# Minibinder interface with a condensin subunit 1 domain protein

The target was Condensin complex subunit 1 C-terminal domain-containing protein, from Bilateria.

Target sequence: METWMDGVPLEGKESVCKAEVVPIFVQLLEDEDAEVRANAAGALMFTTITTQGKYAALHSGAIPKLLALVKDSHSKVRLNCIKALTTLSETPEGRKVLLPDVNLIQECLSDSNEAVSRAAAIAVQVIQWKP

Starting binder: SAARELVRIAKKFARNAKSSKSRKLALATLFIMVYAISYMDDDEREKYLRRIAKIFETATSEEDAMRRLKELMRELR

Here is the predicted structure of the unmutated complex.
Amino acid sequence: METWMDGVPLEGKESVCKAEVVPIFVQLLEDEDAEVRANAAGALMFTTITTQGKYAALHSGAIPKLLALVKDSHSKVRLNCIKALTTLSETPEGRKVLLPDVNLIQECLSDSNEAVSRAAAIAVQVIQWKP
Amino acid sequence: SAARELVRIAKKFARNAKSSKSRKLALATLFIMVYAISYMDDDEREKYLRRIAKIFETATSEEDAMRRLKELMRELR
């Protein structure tokens, strides 16, 4: 047991732990408490900075749940969800999933919160990026 | 390893949490663990995981545990 762990690269250990935890962050996006939703989106935004975190979130079905929250009544929820969607759109897989619904993010360009509006502008650019 | 045992314990706590305070605590705990696993070397990671375990062992309430976890989160930047 411990012997196989001695030979496992750090990247492999990180991927397994993220595969176990990221689904819980995704589940908490549907929480009744806005602070929980905002913090779950923030945790996803942070964990999806890395390639491994991006794919853990994609495999957990994060994109549809984050999209459902871009019009949340609380600006911090909207902001963190848009930023998490942006990091996921840095992958071809994320862009493919998000592009059909980019209009939902485009609607956030007129968000009353200036930080949300600016984040939406960046998200649209990343989602529509063609290599 | 100690990291995987703490993740299992935290996941159980998160699944059983019935109040928003308990869910916020579970979320903070899991975030610190993922951060430690992602960015810390083995020695520093073990130190932080032991600090988390100590908080839950010695906390007088969920509010006390959350306050002490927030202090750890401030160290992470």
């Amino acid at each position: 047991m411990e012997t196989w762990m001695d030979g496992v690269p750090l990247e492999g250990k990180e991927s397994v732990c993220k595969a176990e935890v990221v689904p819980i962050f995704v589940q908490l996006l549907e929480d009744e408490d806005a602070e929980v939703r905002a913090n779950a989106a923030g945790a996803l935004m942070f964990t999806t900075i890395t390639t491994q975190g991006k794919y853990a979130a994609l495999h957990s079905g994060a994109i549809p749940k984050l999209l459902a929250l871009v019009k949340d009544s609380h600006s911090k929820v909207r902001l963190n969800c848009i930023k998490a969607l942006t990091t996921l759109s840095e992958t071809p897989e994320g862009r493919k999933v998000l592009l059909p619904d980019v209009n939902l993010i485009q609607e956030c360009l007129s968000d009353s919160n200036e930080a949300v509006s600016r984040a939406a502008a960046i998200a649209v650019q990343v989602i529509q990026w063609k290599p | 390893s100690a990291a995987r045992e703490l993740v299992r314990i935290a996941k159980k706590f998160a699944r059983n949490a019935k109040s928003s305070k308990s869910r916020k605590l579970a979320l903070a705990t899991l975030f610190i663990m993922v951060y430690a696993i992602s960015y810390m070397d083995d020695d520093e990671r073990e130190k932080y995981l032991r600090r988390i375990a100590k908080i839950f062992e010695t906390a007088t309430s969920e509010e006390d545990a959350m306050r002490r976890l927030k202090e750890l989160m401030r160290e992470l930047r």

All structures and changes in binding described here were predicted, not measured.

## The edges of the interface

The first mutant combined S38->D, Y39->F and R45->A. Binder S38 had hydrogen-bonded to target E14, Y39 had packed against target F46, and R45 had grazed target L10. This variant was predicted to gain a great deal of affinity and became the parent sequence. D38 formed a salt bridge with target K18 and touched T50, despite lying near the like-charged E14. F39 settled against target I49 and T50, while A45 made no lasting contact. The new charge pair and hydrophobic packing may both have helped, but no mutation was tested alone.

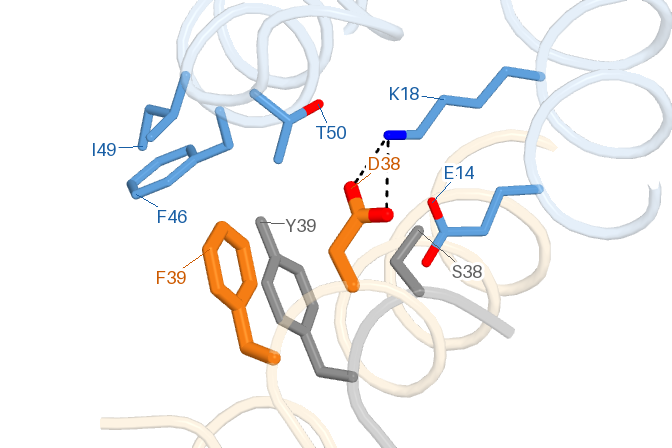
S38->D and Y39->F with target E14, K18, F46, I49 and T50; old side chains are gray, new ones orange and target residues blue. The close-ups each come from a single predicted structure, whose polar contacts are dashed; the text follows the consensus of the predictions, so the two can differ.

S1->D changed the binder's N-terminal residue, which had no stable contact. Under this mutation, predicted binding was far worse. D1 reached target W4 and paired with K13, but binder L27 lost target V36. Contacts at a flexible terminus may have been worth little.

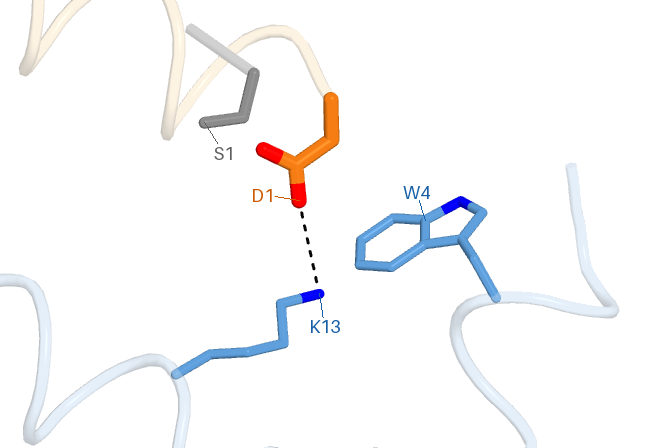
S1->D with target W4 and K13.

R4->E, Y48->F and K70->R came together. Only R4 had reached the target, brushing V16. The computed result was a large setback. None of the new residues held a target contact, leaving the cause unclear, although the charge reversal may have been unwelcome near acidic target E20.

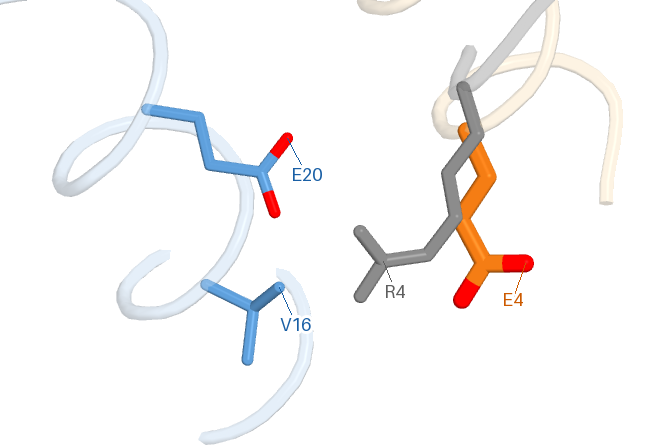
R4->E with target V16 and E20.

E46->R reversed a charge in binder helix 3 that had made no regular contact. The variant was predicted to lose much of its affinity. R46 hydrogen-bonded to the backbone of target V8 and touched L10, while binder R23 lost target L28 and binder L27 lost V36. The peripheral gain possibly came at the expense of central packing.

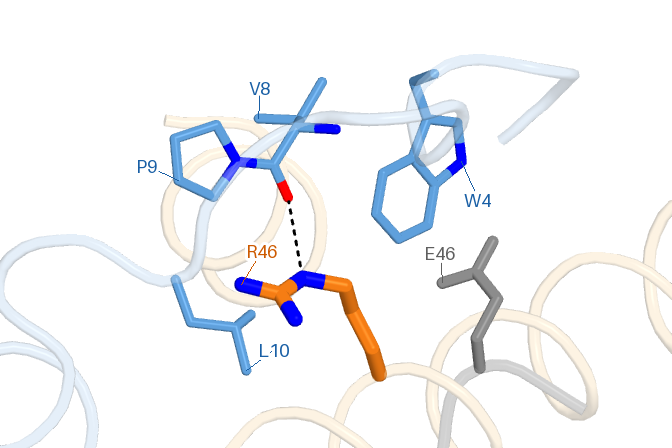
E46->R with target W4, V8, P9 and L10.

## Helix 2 and its flanks

L27->F enlarged a helix 2 residue nestled among target F25, L28, V36, N39 and A40. Modelled binding was much worse. The ring kept F25 and N39 and reached A43, but gave up L28, V36 and A40, suggesting that leucine's branched shape fitted this pocket better.

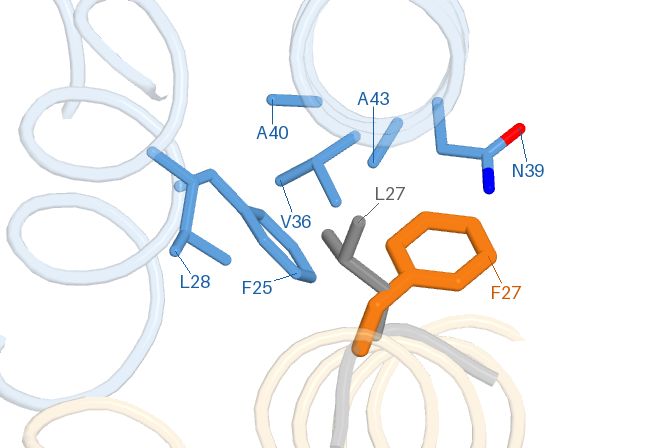
L27->F with target F25, L28, V36, N39, A40 and A43.

The next mutant carried A14->F, D42->P and E46->R. Binder A14 had lightly touched target I24 and L28; the other two had no persistent partners. The prediction was a major setback. F14 packed against target I24, Q27 and L28, P42 grazed L10, and R46 again bonded to the V8 backbone. Binder L27 lost target V36. E46->R had been costly alone, so the effect of F14 could not be judged.

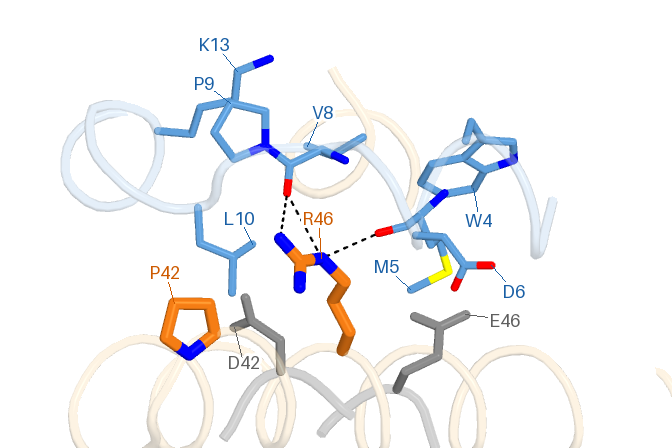
E46->R and D42->P with target W4, M5, D6, V8, P9, L10 and K13.

K24->R, L30->I and D38->A all fell in helix 2. K24 had formed salt bridges with target D33 and E35, L30 had rested on V21, I24 and F25, and D38 had paired with K18. The variant lost substantial predicted affinity. R24 kept only E35, I30 lost I24, and A38 touched E14 with no charge to offer K18. The binder also shifted, breaking the hydrogen bond from its S20 to target D33. Any of these losses could have contributed.

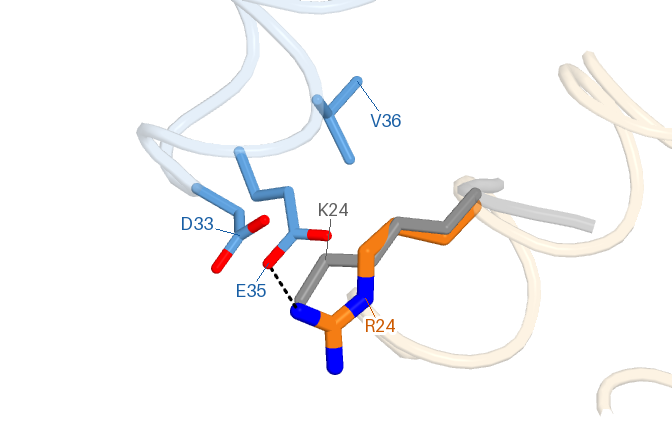
K24->R with target D33, E35 and V36.

K24->L removed the lysine that had bridged target D33 and E35 and leaned on V36. Under this mutation, computed binding was worse. L24 packed against target E35, V36 and N39, but both salt bridges vanished and the binder moved. Hydrophobic contact apparently could not replace charge pairing at this acidic patch.

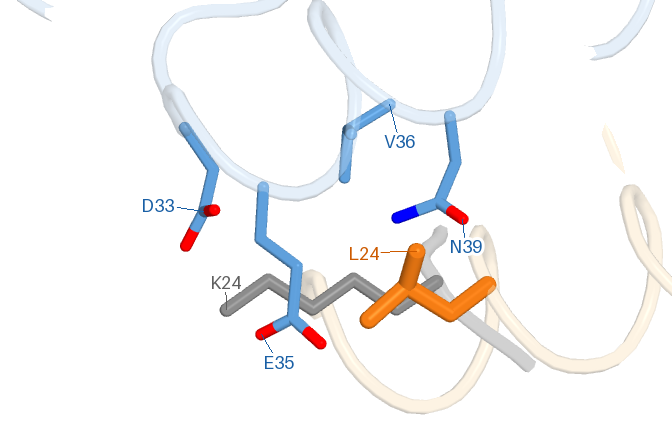
K24->L with target D33, E35, V36 and N39.

## The surface from target V21 to T50

F39->L replaced the binder ring lying on target I49 and T50. In the predictions, this was a severe setback. L39 touched target F46 instead, as the original tyrosine had. Phenylalanine probably had both the reach and the nonpolar tip to suit I49.

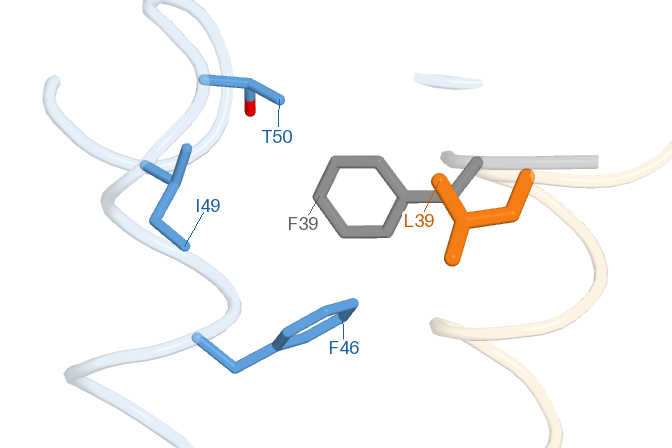
F39->L with target F46, I49 and T50.

V34->T put a hydroxyl on a binder side chain that had packed against target V21 and T47. The variant gained predicted affinity and became the parent sequence. T34 kept V21 but no longer packed against T47. Its valine-like shape may have preserved the fit while its polarity suited the surroundings, but the contacts alone did not explain the gain.

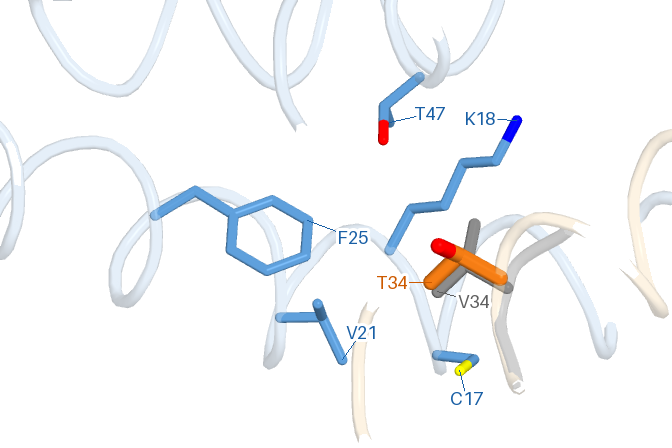
V34->T with target C17, K18, V21, F25 and T47.

F31->H, M33->V and T34->N were made together. F31 had covered target A43 and F46, M33 had touched C17, and T34 had touched V21. Predicted binding was far worse. H31 kept only F46, V33 lost contact, and N34 traded V21 for a hydrogen bond to target T47. Reduced nonpolar packing was a plausible shared cause.

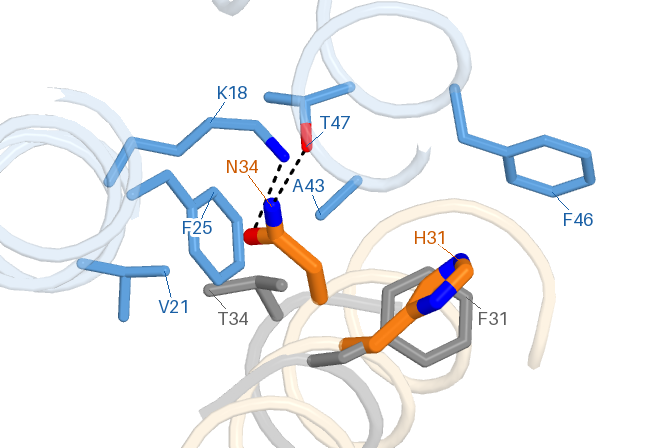
T34->N and F31->H with target K18, V21, F25, A43, F46 and T47.

## The rim and the central face

S1->D, A28->H and R77->Q altered binder positions without stable target contacts. The modelled outcome was a setback. H28 just reached target N39, and D1 and Q77 found no partner. Binder Y35 lost target F46, which may have mattered but could not be traced to one mutation.

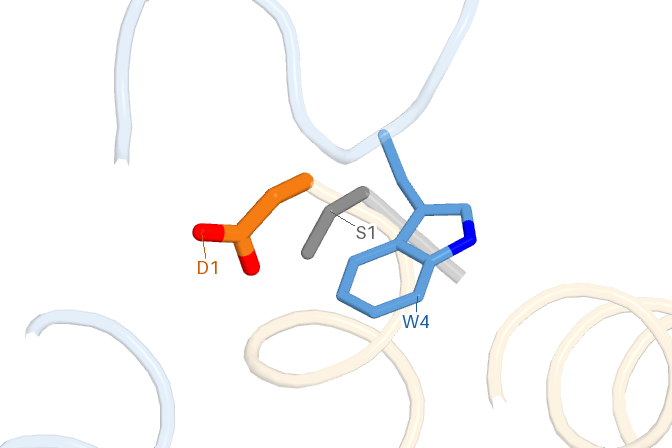
S1->D with target W4.

Another mutant combined A14->H, T34->N and I37->L. A14 had skimmed target I24 and L28, T34 had packed against V21, and I37 against E14. The variant was computed to lose considerable affinity. H14 packed against I24 and L28, but N34 again exchanged V21 for a bond to target T47, and L37 only grazed E14. Looser packing along helix 2 probably outweighed any gain.

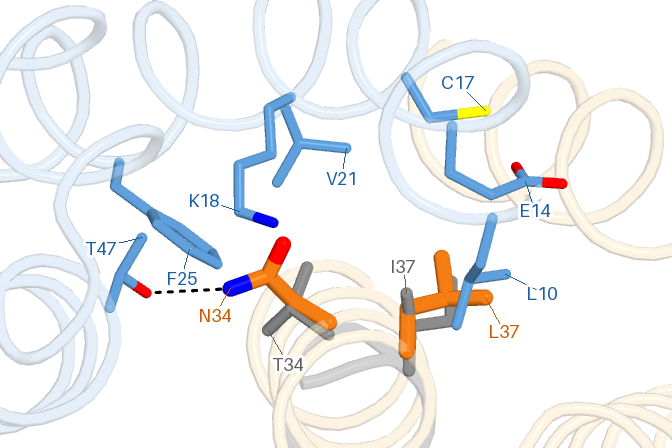
T34->N and I37->L with target L10, E14, C17, K18, V21, F25 and T47.

D42->P changed a binder helix 3 residue that, in this parent sequence, faintly touched target L10. Under this mutation, predicted binding was much worse. P42 had no lasting contact. So small an interface change did not account for the result; proline may have disturbed the local backbone.

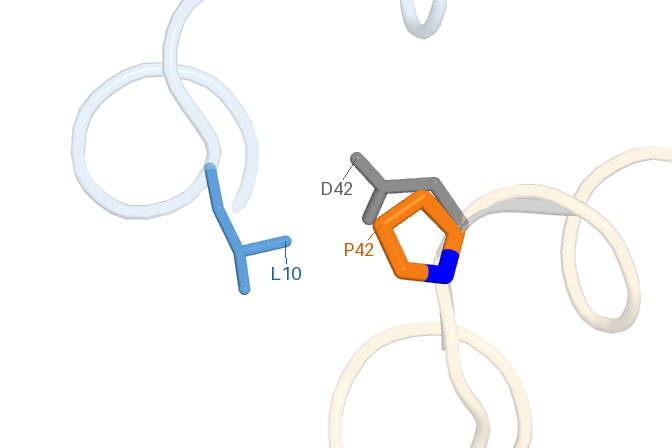
D42->P with target L10.

F31->H alone replaced the binder ring resting on target A43 and F46. The calculations indicated a setback. H31 kept both partners, but binder Y35 lost target F46. The smaller, more polar ring likely suited this hydrophobic patch less well.

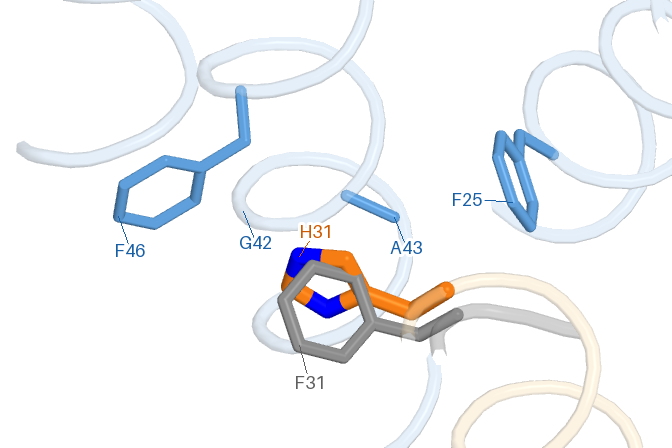
F31->H with target F25, G42, A43 and F46.

T34->N alone replaced the binder threonine lying against target V21. The variant suffered a large predicted loss of affinity. N34 hydrogen-bonded to target K18 and T47 but left V21, as in both combinations containing it. Valine and threonine had each kept that contact, suggesting it was worth more than the added hydrogen bonds.

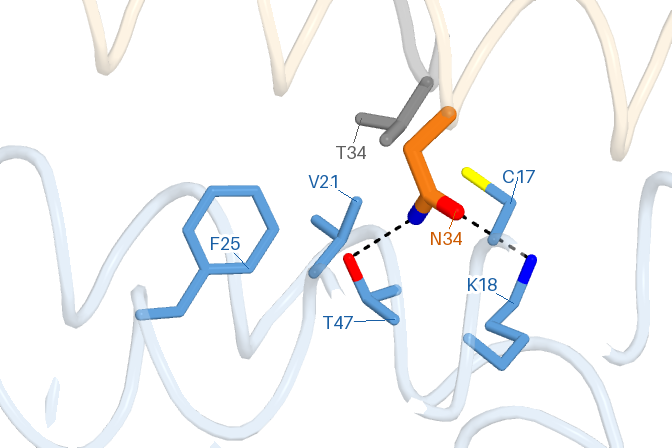
T34->N with target C17, K18, V21, F25 and T47.

## What the target wants

The best design carried S38->D, Y39->F, R45->A and V34->T, and was predicted to bind far better than the starting binder.

Final binder: SAARELVRIAKKFARNAKSSKSRKLALATLFIMTYAIDFMDDDEAEKYLRRIAKIFETATSEEDAMRRLKELMRELR

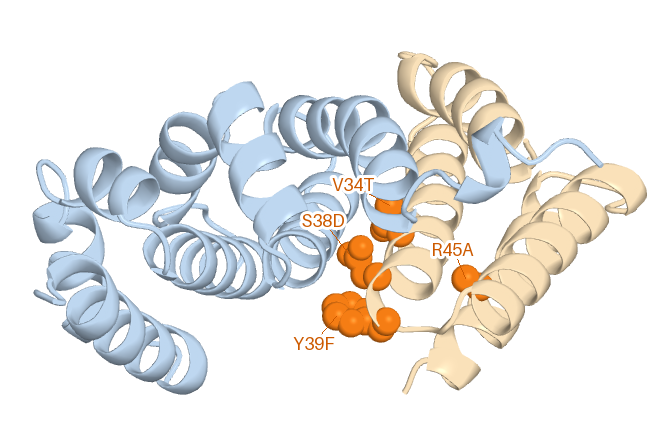
The final complex, with the target pale blue, the binder pale orange and side chains that differ from the start as orange spheres.

The predictions favored an interface carried by binder helix 2, with a hydrophobic middle and charge pairs at both ends. In the middle, they preferred leucine at 27 for the pocket around target F25, L28 and V36, phenylalanine at 31 for A43 and F46, and a small, beta-branched residue at 34 for V21, ideally threonine. Binder L30 and Y35 added packing but were not tested individually.

At one end, the predictions favored lysine at 24 against target D33 and E35, supported by binder S20 and R23. At the other, they favored phenylalanine at 39 against target I49. The best design also paired D38 with target K18, although that contribution was never isolated.

The predictions disfavored extra bulk at binder position 27, histidine at 31, asparagine at 34, leucine at 24 or 39, and proline at 42. Peripheral contacts from D1 or R46 came with weaker predicted binding, so new contacts were a poor guide when central packing was lost.